# A minibinder for a Roseateles HEPN domain-containing protein

The target is a HEPN domain-containing protein from unclassified Roseateles.

Target sequence: MSCRDLLRQAKEQEASPEAHHRLLAGRAYYACYHRCQDWEKTLPHLGSVRPETKGVHQELIDRLRRPHKSCSPDQVKRSKWLGARLIELRNLRARADYQLEDELTEDEAELQVEMAEAVFNRCDWDRSQPR

Starting binder sequence: SEEERQRLKVELADLLDALEDAKYKLAQLRVQLRQAIREGASEEVQNRLKAQIKAVEARIATLRRQIAAVQRKLQ

Structure prediction before any mutation:
């Protein structure tokens, strides 16, 4: 078997529709994680992290769901909404990574993208609001 | 007044959250309809899903009008 044959086999494996959907689910979550990190910087103070929490992803989710008391009521509502959406995005990514025996469908990938777009829409809205 | 402006900002935040939630629900219903068609579900089941899609589309249109109205008050 030639080196070119080995490379062709790897490309065929990487091009499987299920593998593409798993990569999409992970990339959508990662994009939303970083967008929420940036959005959080607009708050007067960061929210709190629970003492038992480990890992930077869960720390962000904790802070979003536990906003600081200095936040306005509308900031509190949006912060909690974003945290809930990150949990949902993370759960689908975890299913895609953990449940290799189950197929990750095109439908599931589409829903992940739709939720990621919702997160971006809610984060981007305030940038255009007049004073 | 500043109090009225803050109430409007809270209302706008609620409406924007509801809009994104409704858009996601619409995507879910469209996926469910595609699955029902693929699985050969009855015409009654498919028509019920189509009716739910139309209801959510109408809700989205209403939310967009409400958002526009609140935005005008905030100008």

All structures and affinity changes here are computed, and none has been checked by experiment.

## The center of the interface

In the starting design, our baseline, binder Ala13 touches target Asp74, Asp17 pairs with target Arg122, and Glu20 hydrogen-bonds to target Asn121. What does p.Ala13Gln/p.Asp17Phe/p.Glu20Asp do?

It is expected to reduce affinity. Phe17 meets target Arg78, Arg122 and Trp125, but the binder shifts and its Asp14 loses a salt bridge to target Lys77. The new packing may not repay that loss.

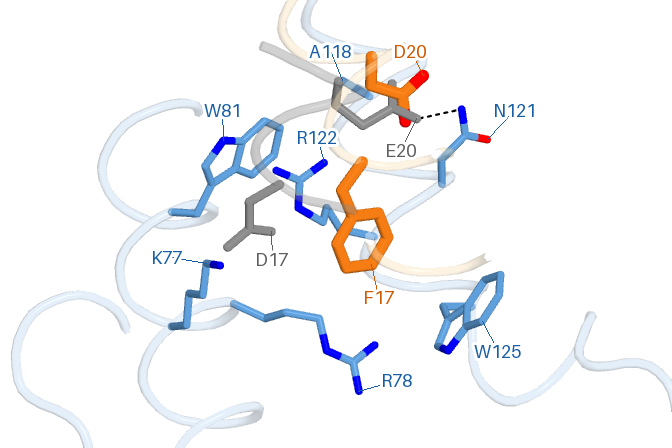
Mutations p.Glu20Asp/p.Asp17Phe near target Asn121, Arg122 and Trp125, with old side chains gray, new ones orange and target residues blue. These views use one predicted model apiece and draw its polar contacts as dashes; some don't hold up in repeat predictions, and the text doesn't count them.

Binder Arg5 grazes the target's tail, while Asp17 and Arg34 form salt bridges with target Arg122 and Asp107, respectively. How does p.Arg5Gln/p.Asp17Asn/p.Arg34Leu fare?

This design is expected to reduce affinity sharply, and no reliable binding arrangement emerges. Neutralizing two separate charged contacts together may be responsible.

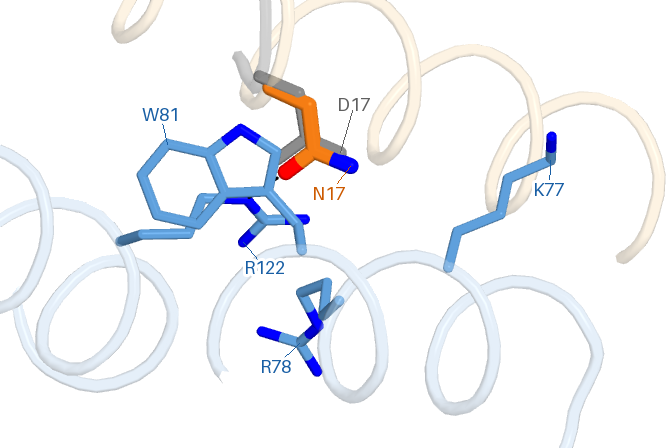
Mutation p.Asp17Asn near target Trp81 and Arg122.

Binder Leu16 rests against target Arg122 and Trp125, and Asp17 against target Trp81. What follows from p.Leu16Ser/p.Asp17Trp?

Reduced affinity is expected. Trp17 reaches target Arg78, Arg122 and Trp125, but binder Glu20 leaves target Trp81 as the pose shifts. Accommodating the large ring may disturb its neighbors.

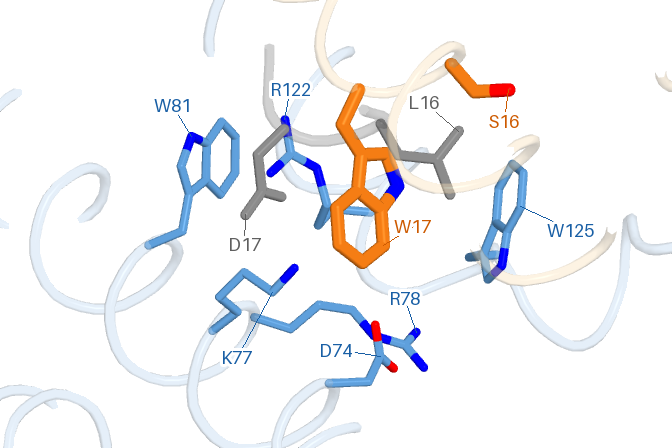
Mutations p.Asp17Trp/p.Leu16Ser near target Arg78, Arg122 and Trp125.

Binder Glu20 lies among target Trp81, Ala118, Asn121 and Arg122, while Ile67, on the second helix, touches target Trp125. What about p.Glu20Gln/p.Ile67Ala?

The pair is expected to reduce affinity greatly, leaving the binder's placement uncertain. Plausible costs are the lost negative charge near Arg122 and the lost bulk against Trp125.

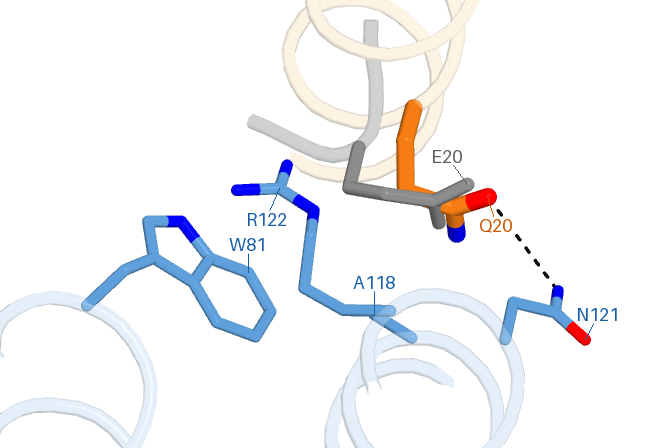
Mutation p.Glu20Gln near target Asn121 and Arg122.

Binder Asp21 bonds with target Trp81 and Arg85, Lys23 brushes target Asn121, and Gln28 touches target Leu111. How does p.Asp21Tyr/p.Lys23His/p.Gln28Ile compare?

A large reduction in affinity is expected, with no dependable pose. Tyrosine cannot reproduce the aspartate's salt bridge, which may contribute.

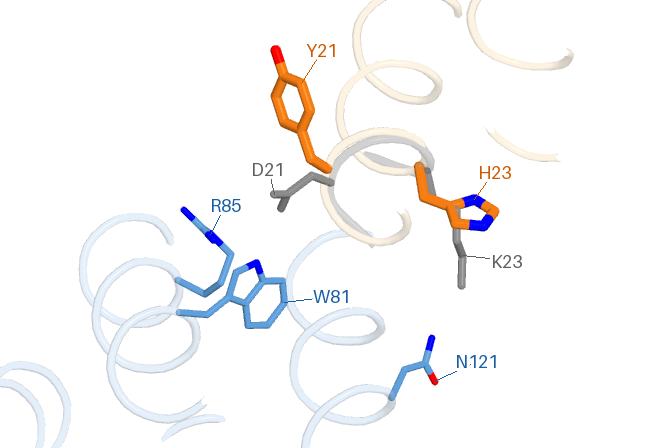
Mutations p.Asp21Tyr/p.Lys23His overlaid on the baseline pose, near target Trp81, Arg85 and Asn121.

## Around target Trp125 and Asp107

Binder Arg5 skims the target's tail, Arg38 pairs with target Asp107, and Gln71 leans on target Trp125. What is the effect of p.Arg5His/p.Arg38Asn/p.Gln71Leu?

It is expected to reduce affinity markedly. No convincing complex forms in the model, and the old contacts do not reveal which mutation matters.

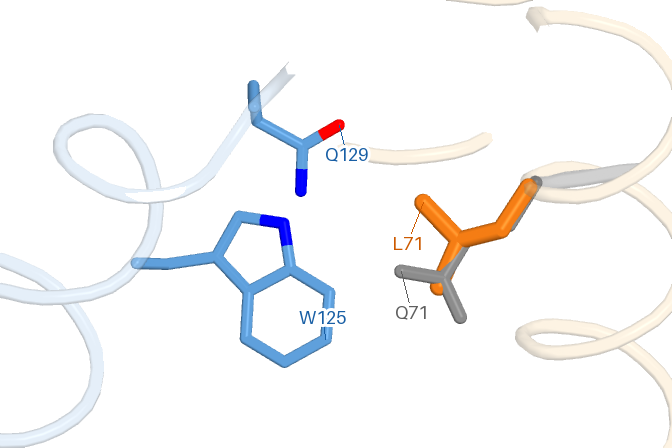
Mutation p.Gln71Leu overlaid on the baseline pose, near target Trp125 and Gln129.

Binder Ala13 sits against target Asp74, and Asp17 and Glu20 both touch target Trp81 and Arg122. What happens with p.Ala13Arg/p.Asp17Phe/p.Glu20Asp?

The combination is expected to reduce affinity. Arg13 pairs with target Asp74 and Phe17 meets target Trp125, but the binder shifts and loses its bridge to target Lys77. The shorter Asp20 no longer packs against Trp81 or Arg122, suggesting that reach matters here.

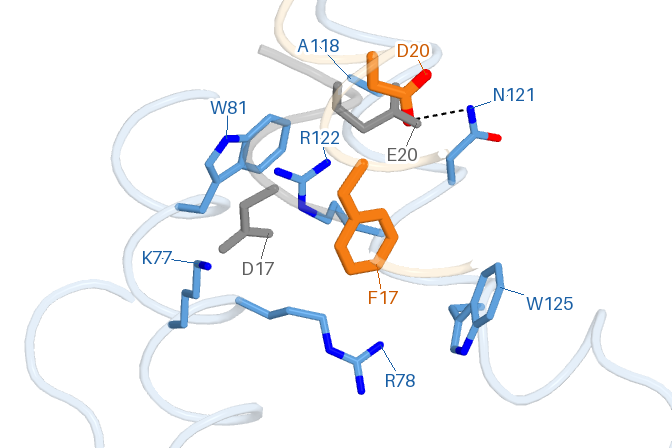
Mutations p.Glu20Asp/p.Asp17Phe near target Trp81, Arg122 and Trp125.

Binder Ala27 touches target Glu114, Val31 touches target Asp107 and Leu111, and Gln35 just reaches that aspartate. How does p.Ala27Gly/p.Val31Arg/p.Gln35Arg perform?

Affinity is expected to be greatly reduced, and the pose is unresolved. Glycine may loosen the helix, while arginine may fit poorly against Leu111.

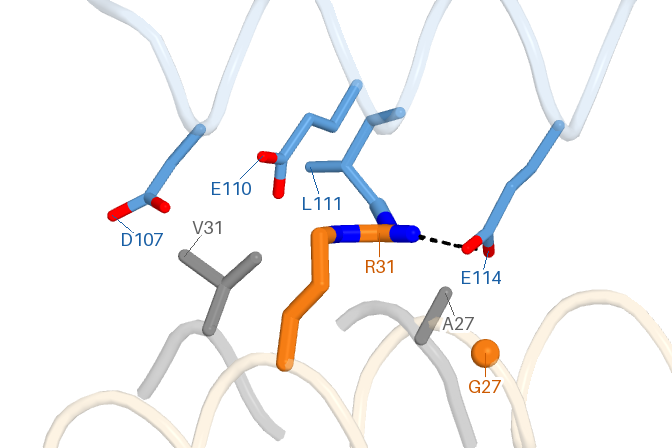
Mutations p.Val31Arg/p.Ala27Gly near target Asp107, Leu111 and Glu114.

Binder Lys9 has only glancing contact with target Asp74, whereas Val31 rests on target Asp107 and Leu111. What does p.Lys9Ser/p.Val31Met change?

It is expected to reduce affinity steeply, without a trustworthy pose. Methionine may be too long for the valine's site, although the serine could also contribute.

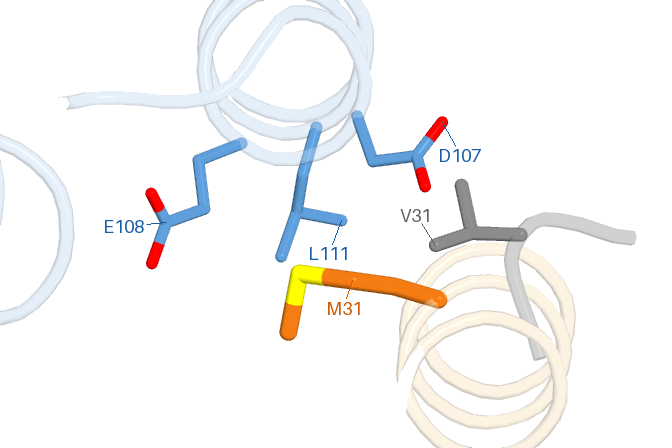
Mutation p.Val31Met near target Asp107, Glu108 and Leu111.

## Along the binder's first helix

Binder Val10 contacts target Pro73, Asp74 and Lys77, and Ala27 faces target Glu114. Where does p.Val10Pro/p.Ala27Glu lead?

Much reduced affinity is expected, and the binder cannot be placed reliably. Proline probably disrupts the helix, and glutamate may repel Glu114.

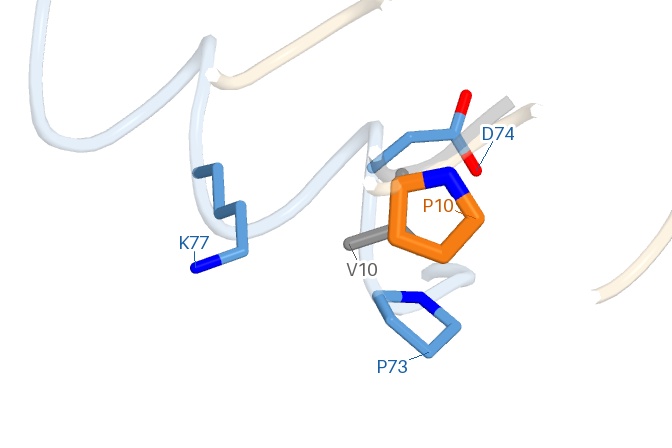
Mutation p.Val10Pro overlaid on the baseline pose, near target Pro73, Asp74 and Lys77.

Binder Glu20 adjoins target Arg122, Asp21 pairs with target Arg85, and Tyr24 covers target Leu111, Glu114 and Met115. What comes of p.Glu20Arg/p.Asp21Lys/p.Tyr24His?

These mutations are expected to reduce affinity severely, with no settled pose. Both charge reversals put positive groups near target arginines, making repulsion a likely cause.

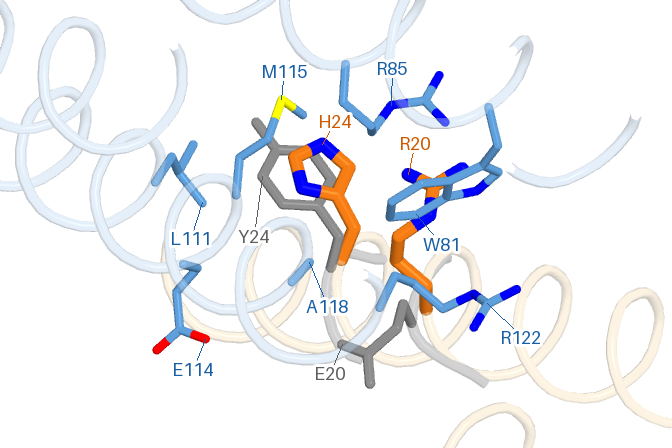
Mutations p.Glu20Arg/p.Tyr24His overlaid on the baseline pose, near target Arg85, Met115 and Arg122.

Binder Asp14 and Asp17 form salt bridges with target Lys77 and Arg122, respectively. How does p.Asp14Leu/p.Asp17Asn turn out?

It is expected to reduce affinity greatly, so the starting design remains the baseline. No clear pose emerges, perhaps because both bridges vanish without compensation.

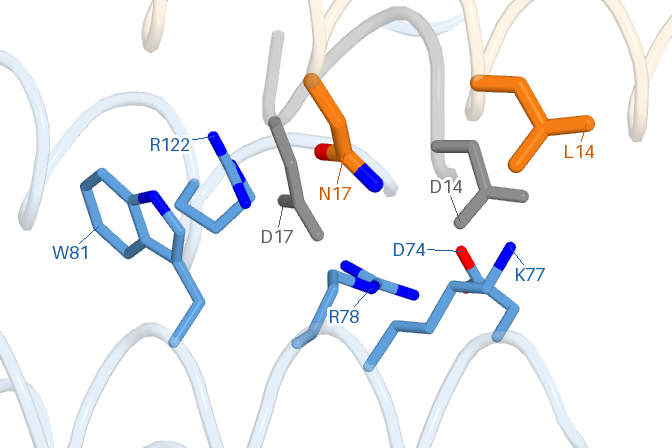
Mutations p.Asp17Asn/p.Asp14Leu near target Lys77 and Arg122.

Binder Tyr24 spans target Leu111, Glu114 and Met115, Gln28 also touches that leucine, and Arg30 has no stable partner. What results from p.Tyr24Ile/p.Gln28Lys/p.Arg30Lys?

The design is expected to enhance affinity, and all three mutations enter the baseline. Ile24 packs against target Glu114 and Met115, Lys28 pairs with target Glu88 despite nearby Arg85, and Lys30 grazes target Asp107. The binder shifts, its Asp14 trading target Lys77 for Arg127. The smaller side chain and new charge pairs may seat the helix better.

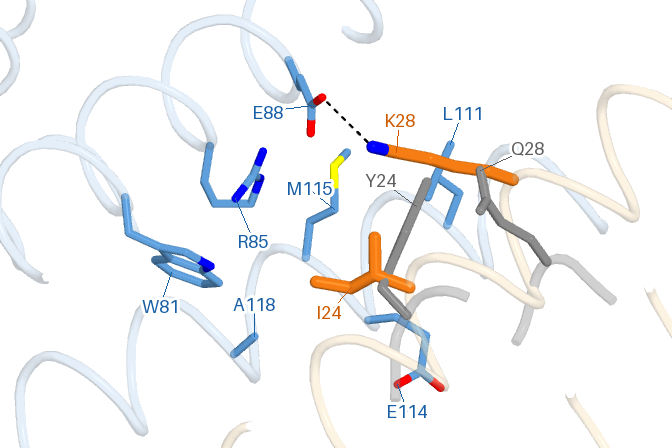
Mutations p.Tyr24Ile/p.Gln28Lys near target Arg85, Glu88 and Met115.

## The target helix from Asp107 to Trp125

Binder Ala13 now touches target Trp125 and Arg127, while Asp17 still pairs with target Arg122. What does p.Ala13Arg/p.Asp17Phe do here?

Enhanced affinity is expected, and both mutations are carried forward. Arg13 bridges to target Asp74, and both new side chains lie against target Trp125, although binder Asp14 loses its bridge to Arg127. This pair appeared earlier with p.Glu20Asp and reduced predicted affinity, so keeping Glu20, the altered baseline, or both may explain the reversal.

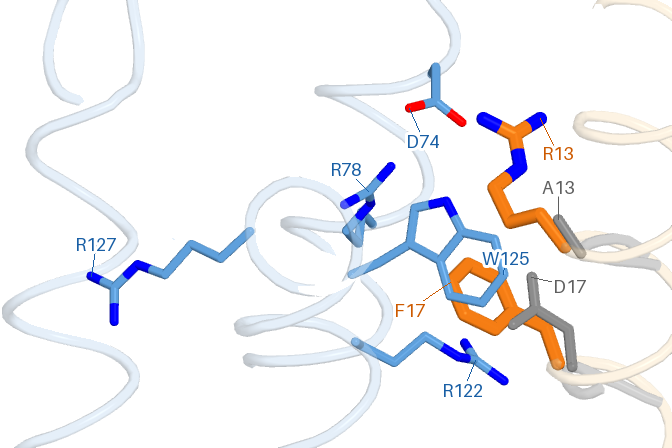
Mutations p.Asp17Phe/p.Ala13Arg near target Asp74, Arg122 and Trp125.

Binder Lys23 pairs with target Glu114, and Lys54, on the second helix, makes no lasting target contact. How does p.Lys23Arg/p.Lys54Ala compare?

It is expected to leave affinity essentially unchanged, so the baseline stands. Arg23 keeps the same salt bridge, suggesting that either positive residue serves.

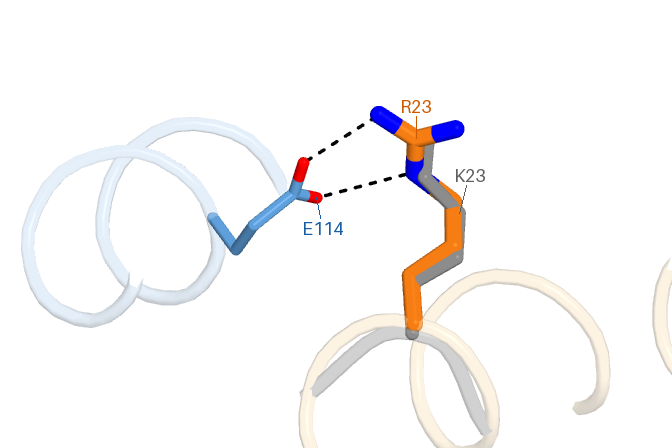
Mutation p.Lys23Arg beside target Glu114.

Binder Leu16 touches target Trp125, Lys23 pairs with target Glu114, and Arg34 contacts target Thr105 and Asp107. What about p.Leu16Ser/p.Lys23Arg/p.Arg34Gly?

This set is expected to enhance affinity and becomes the baseline. Ser16 hydrogen-bonds to target Asn121 while still touching Trp125, which binder Leu12 now also reaches. Arg23 keeps the bridge, and Gly34 loses contact. The new hydrogen bond may help, but serine is never tested alone, and it made no such bond in the earlier design with Trp17.

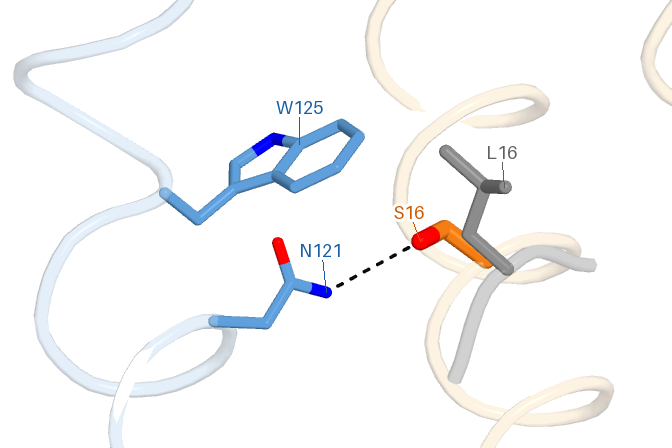
Mutation p.Leu16Ser near target Asn121 and Trp125.

Binder Arg5 brushes target Arg131, Ser16 bonds to target Asn121, and Asp21 engages target Trp81 and Arg122. What follows from p.Arg5Gly/p.Ser16Ala/p.Asp21Ile?

It is expected to reduce affinity. None of the new residues holds a steady target contact, and binder Arg13 loses its bridge to target Asp74. The missing central polar bonds are the likely cost.

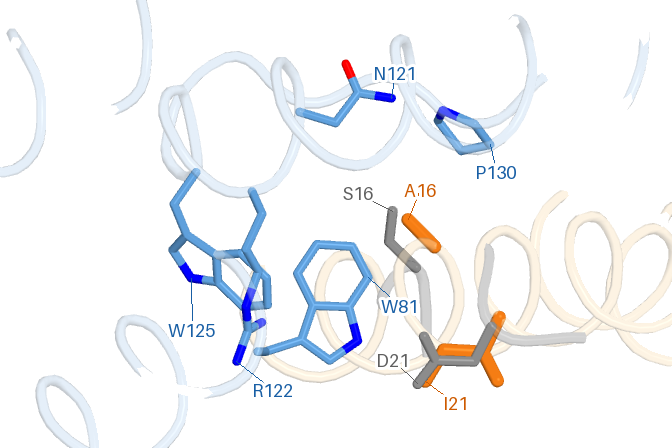
Mutations p.Asp21Ile/p.Ser16Ala near target Trp81, Asn121 and Arg122.

Binder Ala27 and Val31 both rest on target Leu111, with the valine also touching target Asp107 and Glu108. How does p.Ala27Phe/p.Val31Ile fare?

A reduction in affinity is expected. Phe27 adds target Glu110 and Glu114, and Ile31 keeps the valine's partners, so the contacts alone do not explain the result.

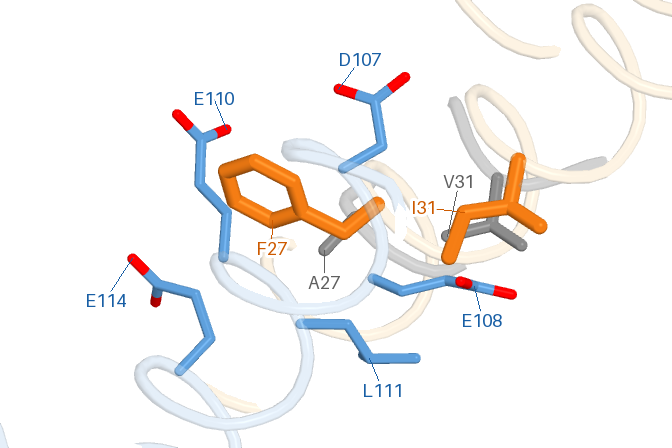
Mutations p.Val31Ile/p.Ala27Phe near target Asp107, Leu111 and Glu114.

Binder Leu12 touches target Trp125, Glu20 bonds with target Asn121 and Arg122, and Arg38 skims target Thr105. What is the effect of p.Leu12Asn/p.Glu20Val/p.Arg38Asn?

The design is expected to reduce affinity. Asn12 gains a hydrogen bond to target Gln129, but Val20 makes neither of the glutamate's polar bonds, and binder Ser16 and Phe17 lose their hydrogen bonds too. This suggests that Glu20 supports a wider network.

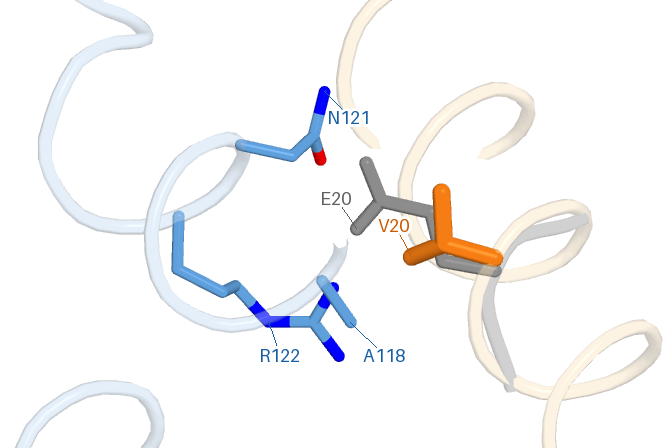
Mutation p.Glu20Val near target Ala118, Asn121 and Arg122.

## The interface as a whole

The best design carries p.Ala13Arg/p.Leu16Ser/p.Asp17Phe/p.Lys23Arg/p.Tyr24Ile/p.Gln28Lys/p.Arg30Lys/p.Arg34Gly. Together these mutations are expected to enhance affinity greatly over the start, and the interface is modeled with confidence.

Final binder sequence: SEEERQRLKVELRDLSFALEDARIKLAKLKVQLGQAIREGASEEVQNRLKAQIKAVEARIATLRRQIAAVQRKLQ

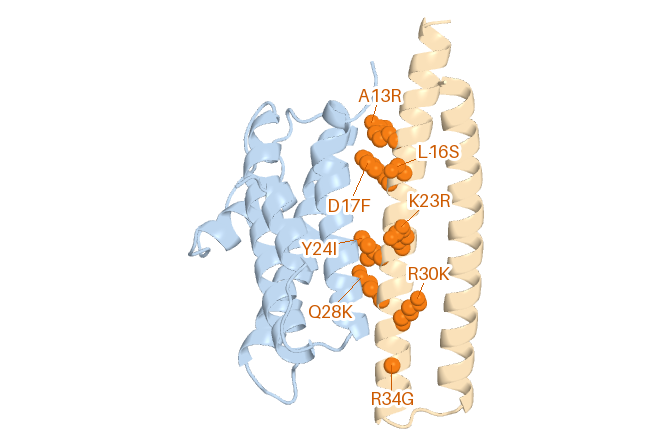
The final complex, with the target pale blue, the binder pale orange and mutated side chains as orange spheres.

The predictions favor a binder helix with an acidic center: Glu20 and Asp21, supported by Ser16, engage target Trp81, Asn121 and Arg122. On one side, binder Leu12, Arg13 and aromatic Phe17 gather around target Trp125, with the arginine also pairing with target Asp74. On the other, compact nonpolar side chains at binder positions 24, 27 and 31 cover target Leu111 and Met115, flanked by positive residues at 23 and 28 for target Glu114 and Glu88.

They disfavor removing or reversing the charges at binder positions 20 and 21, enlarging 27 and 31, and placing proline in the contact helix. Because every design combines mutations, these preferences are inferences, and those at 13, 16 and 17 appear to depend on the surrounding sequence and pose.